# Reading a minibinder's interface with SsgB

The target is the sporulation-specific cell division protein SsgB from Nocardioides: MTQQPVPQQPMSQALSQELTLHCLDGRGRSLELAASFGYDPRDPYAVWITFPNPAGDVRWAMSRSTLRRGMTDPAGQGDLQAWPSIDEDGRAVVVLEFHSPDGRLVAQAHTDAVHQFLTRSLALVPAGTESDHLDLDGLVAALLGSAAQ

The starting design is a 67-residue helical minibinder: MAAELRRLLYRGDRAAWRIVRELARGVTEEDERRFRERIAGRRASELSDAEIIMLFIVFVAYWARNL

Backbone model:
């Protein structure tokens, strides 16, 4: 059985930016939480938010447009929501709410840091050009998986 | 009235945020500068409910212009 060579694709310039989030744990205590915001042009509609954890990093995908809209208006439904707020120092923040069967996380990111990250992501893939970067084989696989639900 | 709107905004209530977004449409950079001068040096805990609501409005106007 001869396997055809996989075409080599140029390495995409994935973006990663560290942000400090402020959240409450399940007991109402305020915590600083390190997070990594990631954007990969090969998954051009998504932003990845990764929380480091000794037991294994916890990763969430959010629509880039949902995060961007969440800077000025509540956005998202279901497991991932974002909306603007004001922190104790009077600074603009974006509240990020993550739901899973295991619990709920509510965290705040400074809006200027979110904006900086989004601006960098838009420099890689401008809004409205995301389809130029789609992985068509991955899209077909996702559609077949969605139909199975 | 102001206290309830403030609570709803902090919770991300969509109807409350619709009000703020409508009000923000009329806010200019000059309005923002004047308000910031009025509250300069104060933390959020030192602002009245009405001032907090105005700060929400000002931030929406600012970030909508900068997206």
């Amino acid at each position: 059985m001869t396997q055809q060579p996989v075409p080599q694709q140029p390495m995409s310039q994935a973006l990663s930016q560290e942000l400090t989030l402020h959240c409450l744990d399940g007991r109402g205590r305020s915590l600083e939480l390190a997070a990594s915001f990631g954007y990969d042009p090969r998954d051009p509609y998504a932003v990845w938010i990764t929380f480091p954890n000794p037991a294994g990093d916890v990763r969430w995908a959010m629509s880039r447009s949902t995060l961007r809209r969440g800077m000025t208006d509540p956005a998202g439904q279901g497991d991932l929501q974002a909306w603007p707020s004001i922190d104790e120092d009077g600074r603009a923040v974006v509240v990020l709410e993550f739901h899973s069967p295991d619990g709920r996380l509510v965290a705040q990111a400074h809006t200027d840091a979110v904006h900086q990250f989004l601006t960098r992501s838009l420099a890689l893939v401008p809004a409205g050009t995301e389809s130029d970067h789609l992985d068509l084989d991955g899209l077909v696989a996702a559609l077949l998986g969605s139909a199975a639900q | 009235m102001a206290a309830e709107l403030r609570r709803l905004l902090y919770r991300g209530d969509r109807a409350a945020w619709r009000i703020v977004r409508e009000l923000a449409r009329g806010v200019t950079e000059e309005d923002e500068r004047r308000f910031r001068e009025r509250i300069a040096g104060r933390r959020a805990s030192e602002l009245s409910d009405a001032e907090i609501i105005m700060l929400f409005i000002v931030f929406v106007a600012y970030w909508a212009r900068n997206l």

The site on SsgB includes a loop around Pro74, a strand running from Trp83 through Ile86 toward the acidic Glu88 and Asp89, and a helical patch with Met71, Thr72 and His115. All structures here are models, and their effects on binding are computed, not measured.

Each trial makes substitutions in the parent, the best binder so far, and a variant replaces it only if predicted to be stronger.

## The Ile86 strand and the Pro74 loop

The first trial, Tyr10Leu, makes the modelled interaction much weaker. This helix 1 position keeps its hydrogen bond to the backbone of target Trp83 but stops packing against Ile86. Leucine probably lacks the ring's reach, and a new contact between binder Val60 and target Thr72 does not compensate.

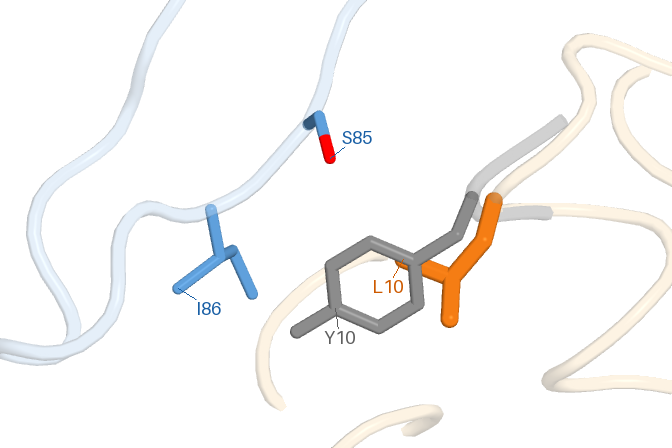
Tyr10Leu near target Ser85 and Ile86, with the old side chain gray, the new one orange and target residues blue. These views use one predicted model apiece and draw its polar contacts as dashes; the text goes by what most predictions agree on, which may be fewer bonds.

Arg14Ser + Trp17Val, in helix 2, is strongly disfavored by the calculation, with no reliable pose. In the parent, Arg14 hydrogen-bonds to the target backbone at Pro74 and Gly76, while Trp17 lies against Pro74 and Pro84. Aromatic rings stack well on proline, but either substitution could be responsible.

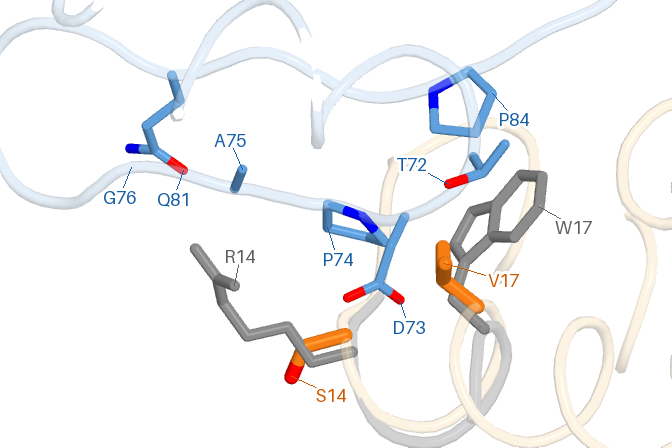
Arg14Ser + Trp17Val, laid onto the parent's pose, near target Pro74, Gly76 and Pro84.

For Ala44Gly + Phe59Trp, the predicted effect is strongly negative, and placement is again uncertain. The parent's Ala44 forms a backbone-to-backbone hydrogen bond with target Glu88, and its Phe59 covers Ile86 and Gly90 through Ala92. Glycine may loosen the binder's loop, or tryptophan may be too bulky.

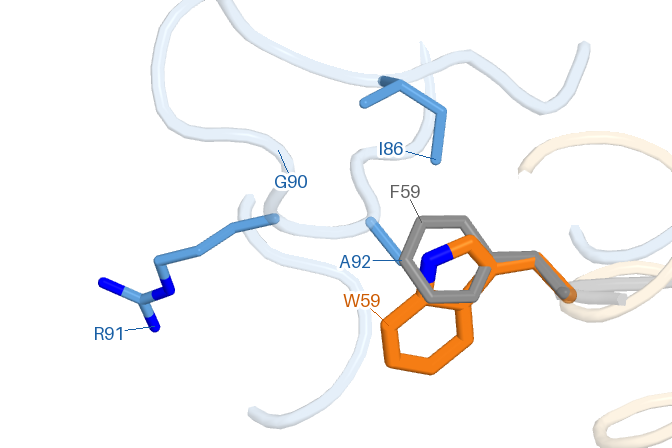
Phe59Trp beside target Ile86, Gly90, Arg91 and Ala92.

Arg14Ser + Arg21Tyr is expected to be a far weaker binder. The parent's Arg21 hydrogen-bonds to target Thr72 and forms a salt bridge with Asp73, which neutral tyrosine cannot reproduce. With both arginines gone, the pose changes: Tyr21 rests on target Ala46 and Ala61 through Ser63, and Ser14 makes only glancing contact.

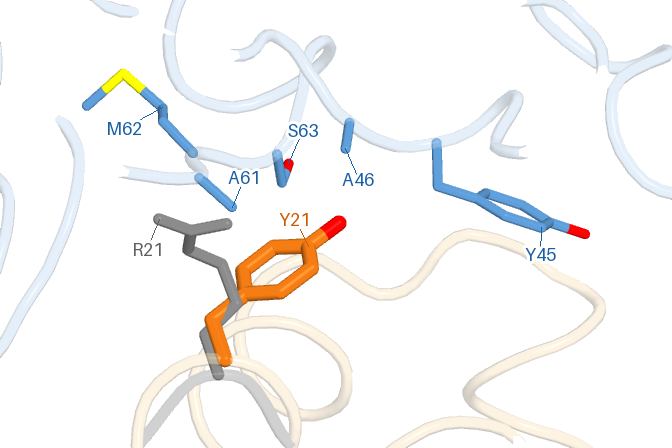
Arg21Tyr near target Ala46, Ala61, Met62 and Ser63, with the old binder laid onto the new pose.

With Arg11Ile + Phe56Val, the modelled interaction gets much weaker and no dependable pose emerges. The parent's Arg11 only grazes target Trp83, whereas Phe56 packs against Ser85 and Ile86. Shrinking that ring could leave a gap, though its effect is not isolated.

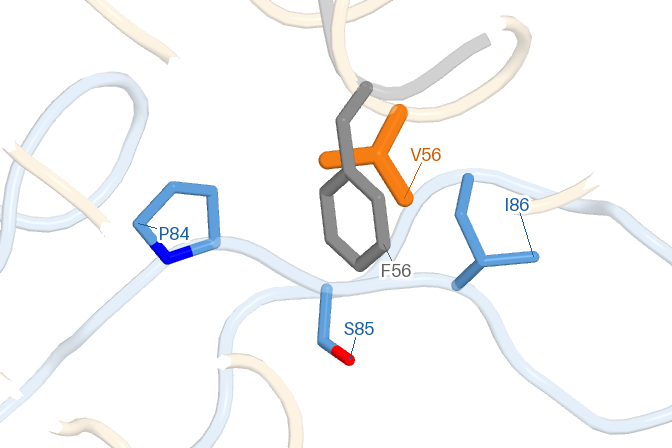
Phe56Val beside target Pro84, Ser85 and Ile86.

## The helical patch and the interface rim

Leu55Met + Asn66Asp has a large negative predicted effect. Both helix 4 positions keep their contacts, Met55 with target Ile86 and Asp66 with the His115 backbone. Elsewhere, binder Phe59 trades Ile86 and Arg91 for Pro84, binder Leu67 gains Thr72 and Thr111, and binder Arg21 loses a hydrogen bond to Thr72. The reshuffling suggests a poorer overall fit.

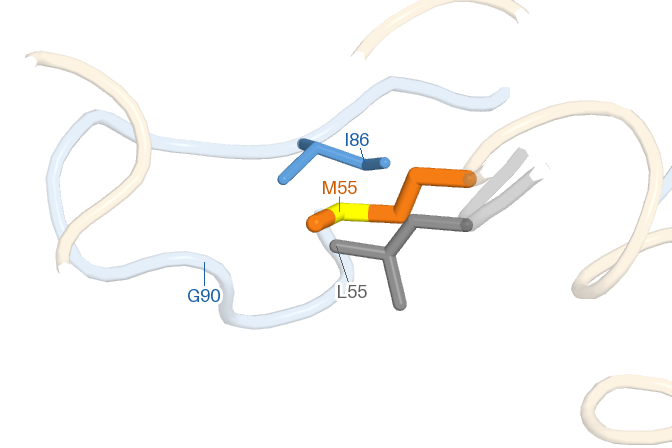
Leu55Met beside target Ile86 and Gly90.

Arg11Met is disfavored by the calculation. Methionine brushes target Trp83 just as arginine does, though binder Arg21 again loses a hydrogen bond to Thr72. The local contacts offer no explanation, but the lost positive charge might matter against this acidic target.

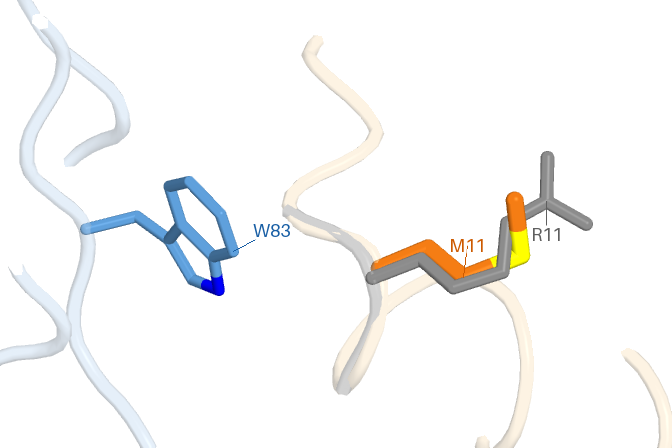
Arg11Met beside target Trp83.

The calculation comes out heavily against Arg14Asn + Ala64Leu. The shorter Asn14 gives up the hydrogen bonds to the target loop and scarcely meets Pro74, while Leu64 packs on target Thr72, which alanine only skims. An added contact does not guarantee a predicted gain.

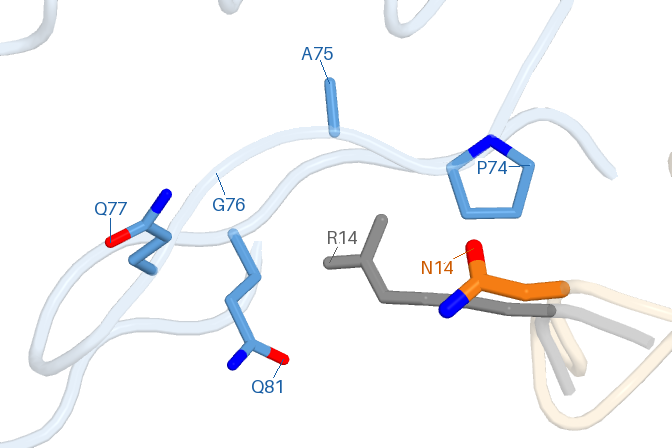
Arg14Asn near target Pro74, Ala75 and Gly76.

Arg11Leu + Trp63His is expected to bind much more weakly, and its pose is unreliable. The parent's Trp63 spans target Met71, Thr111, Asp112 and His115. A smaller, more polar histidine would probably cover this patch poorly, although removing Arg11 is unfavorable even alone.

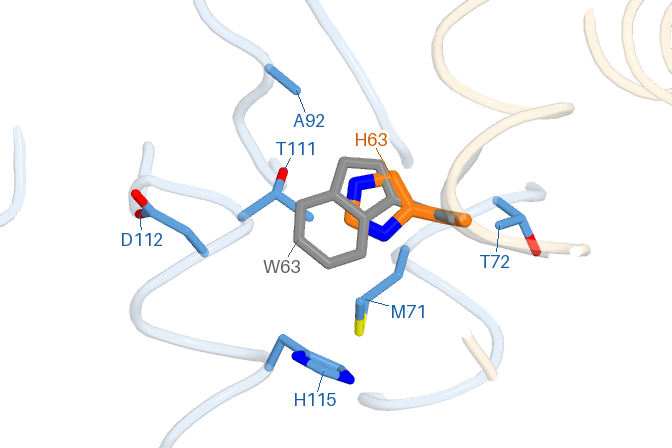
Trp63His, laid onto the parent's pose, near target Met71, Thr111, Asp112 and His115.

The predicted effect of Arg14Glu + Ser45Phe is also strongly negative. Glutamate cannot donate arginine's hydrogen bonds to the loop, and it brings negative charge near target Asp73. Phe45, like serine, hardly reaches target Glu88, so its ring probably stays exposed.

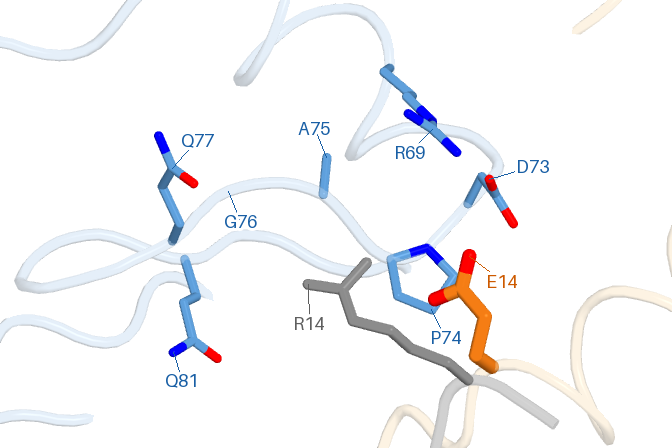
Arg14Glu near target Asp73, Pro74 and Gly76.

## Around Ile86, Pro74 and Met71

Ile52Met makes the modelled interaction weaker. At this helix 4 position, methionine packs on target Ile86, which isoleucine only approaches, but a hydrogen bond from binder Arg21 to Thr72 disappears. The flexible chain may support the binder's own packing less well.

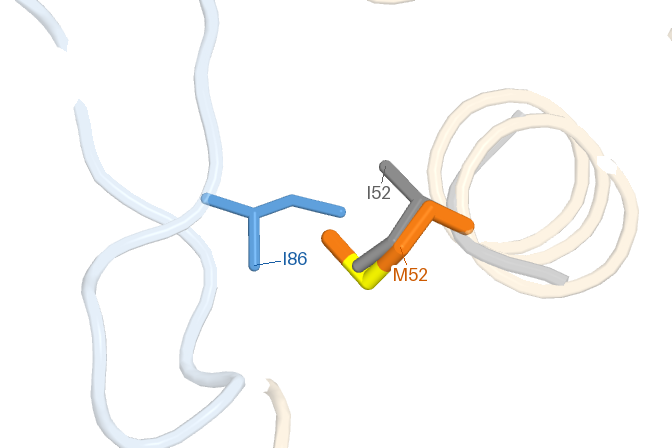
Ile52Met beside target Ile86.

Arg14Val is expected to be a weaker binder. Valine loses the loop hydrogen bonds and most contact with target Pro74, and binder Arg21 again drops a hydrogen bond to Thr72. Valine's branching near the backbone also suits helices poorly, which may contribute.

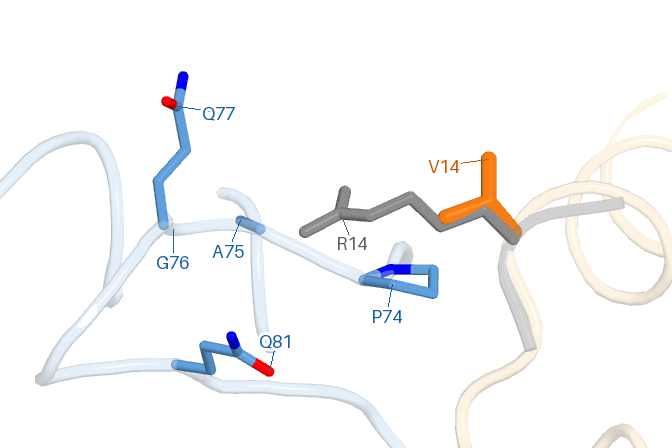
Arg14Val near target Pro74, Ala75 and Gly76.

Ser45Val + Leu67Ile is strongly disfavored in the model. Val45 stays at the fringe of target Glu88, and Ile67 still packs on Met71. The only contact lost is that same Arg21 hydrogen bond, which hardly explains so large a drop.

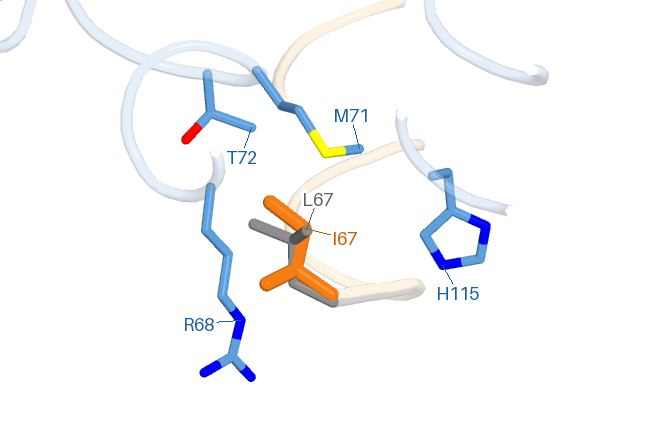
Leu67Ile near target Arg68, Met71, Thr72 and His115.

With Ile52Gln, the modelled interaction gets much weaker. Both residues make only marginal contact with target Ile86, so the interface shows no clear cause. A polar amide may be unwelcome in a hydrophobic part of the binder.

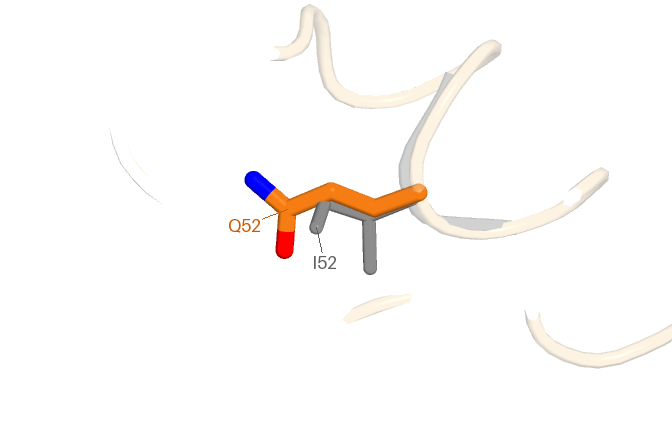
Ile52Gln, with no target residue close enough to be drawn.

## Thr72 and the neighboring strands and loop

Ala64Glu makes the modelled interaction stronger and is carried forward. Where alanine only skims target Thr72, glutamate packs against it, hydrogen-bonds to it and forms a salt bridge with target Arg69. These polar contacts apparently outweigh a new close approach between the like charges of binder Arg21 and target Arg69.

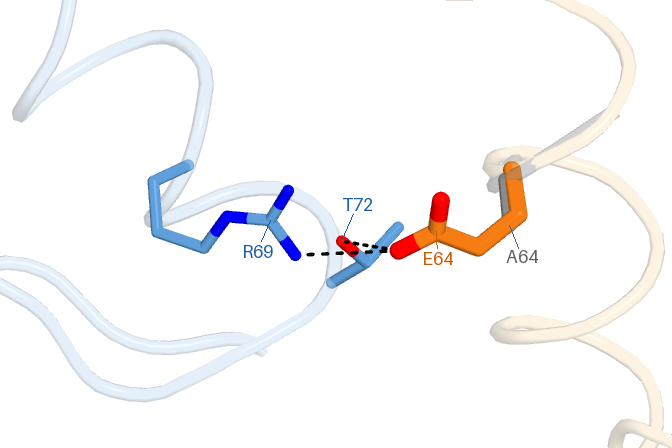
Ala64Glu beside target Arg69 and Thr72.

Phe59Asn + Asn66Arg has a positive predicted effect, and both substitutions join Glu64 in the parent. Asn59 gives up the ring's packing on target Ile86, Arg91 and Ala92, while binder Ile52 now packs on Ile86. Arg66 keeps the hydrogen bond to the target's His115 backbone. Less crowding or a more suitable charge could explain the gain, but neither substitution is tested alone.

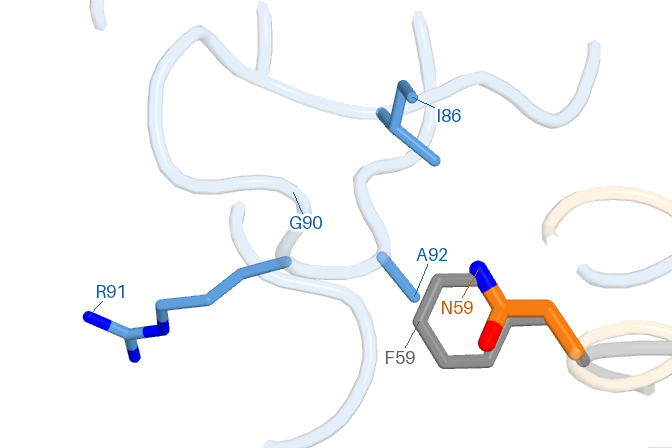
Phe59Asn beside target Ile86, Gly90, Arg91 and Ala92.

Arg14Ala leaves the modelled interaction essentially unchanged, so the parent keeps arginine. Alanine loses the loop hydrogen bonds and retains little contact with target Pro74, which suggests that these contacts are dispensable here. The earlier cost of valine may reflect its poorer fit in a helix, or the different parent.

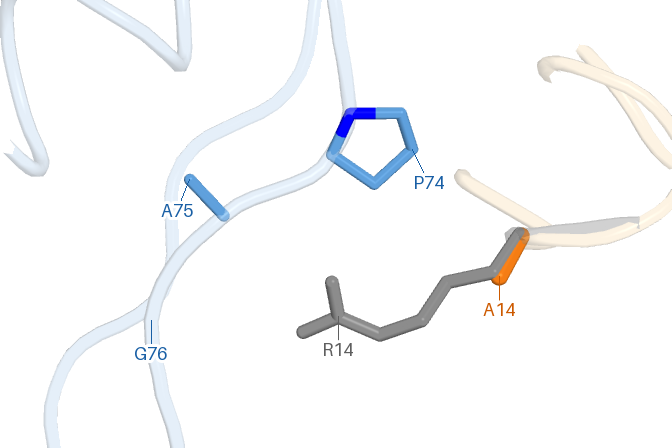
Arg14Ala near target Pro74, Ala75 and Gly76.

Ile52Tyr is disfavored by the calculation. Tyrosine still packs on target Ile86, and binder Ala44 gains contact with Asp89. However, binder Tyr10 leaves Ile86, and binder Arg43 loses the salt bridges it makes to Glu88 and Asp89 in the parent. The bulky ring probably displaces its neighbors.

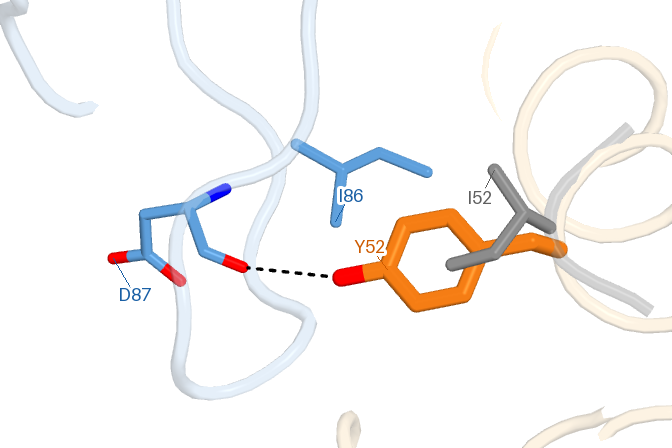
Ile52Tyr beside target Ile86 and Asp87.

## The interface as a whole

The best design carries Phe59Asn + Ala64Glu + Asn66Arg. It has a confidently modelled interface and is expected to be a much stronger binder than the start.

Its sequence is: MAAELRRLLYRGDRAAWRIVRELARGVTEEDERRFRERIAGRRASELSDAEIIMLFIVNVAYWERRL

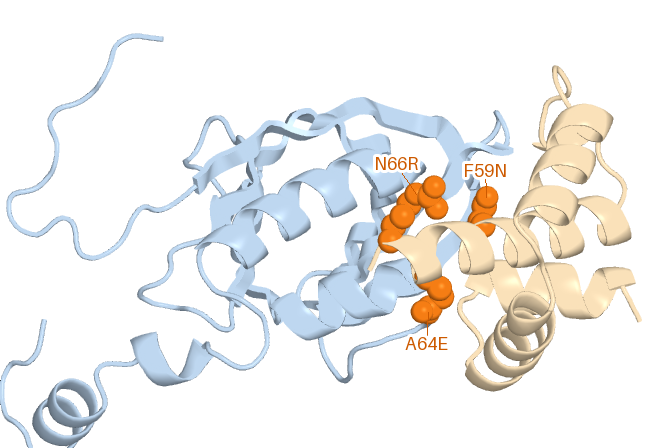
The final complex, with the target pale blue, the binder pale orange and side chains that differ from the start as orange spheres.

The predictions favor hydrophobic cover for target Ile86, supplied by binder Tyr10, Ile52, Leu55 and Phe56. Tyrosine is preferred to leucine at 10, and isoleucine to longer, polar or aromatic residues at 52. Binder Trp17 covers the target's prolines, while Trp63 and Leu67 cover the Met71 patch. Keeping these looks prudent, though they, like positions 55 and 56, are only changed in pairs.

Around this core, the models favor complementary polar groups: binder Arg21 at target Thr72 and Asp73, Arg43 at Glu88 and Asp89, and the Ala44 backbone at Glu88. Binder Glu64 keeps its hydrogen bond to Thr72 in the final model, although the Arg69 salt bridge no longer appears. Asn59 and Arg66 are favored together, and position 14 accepts arginine or, in the final parent, alanine.

The predictions argue against replacing binder Arg11 with a hydrophobic residue, placing valine at 14, or gaining a local contact at the expense of the surrounding hydrogen bonds and salt bridges.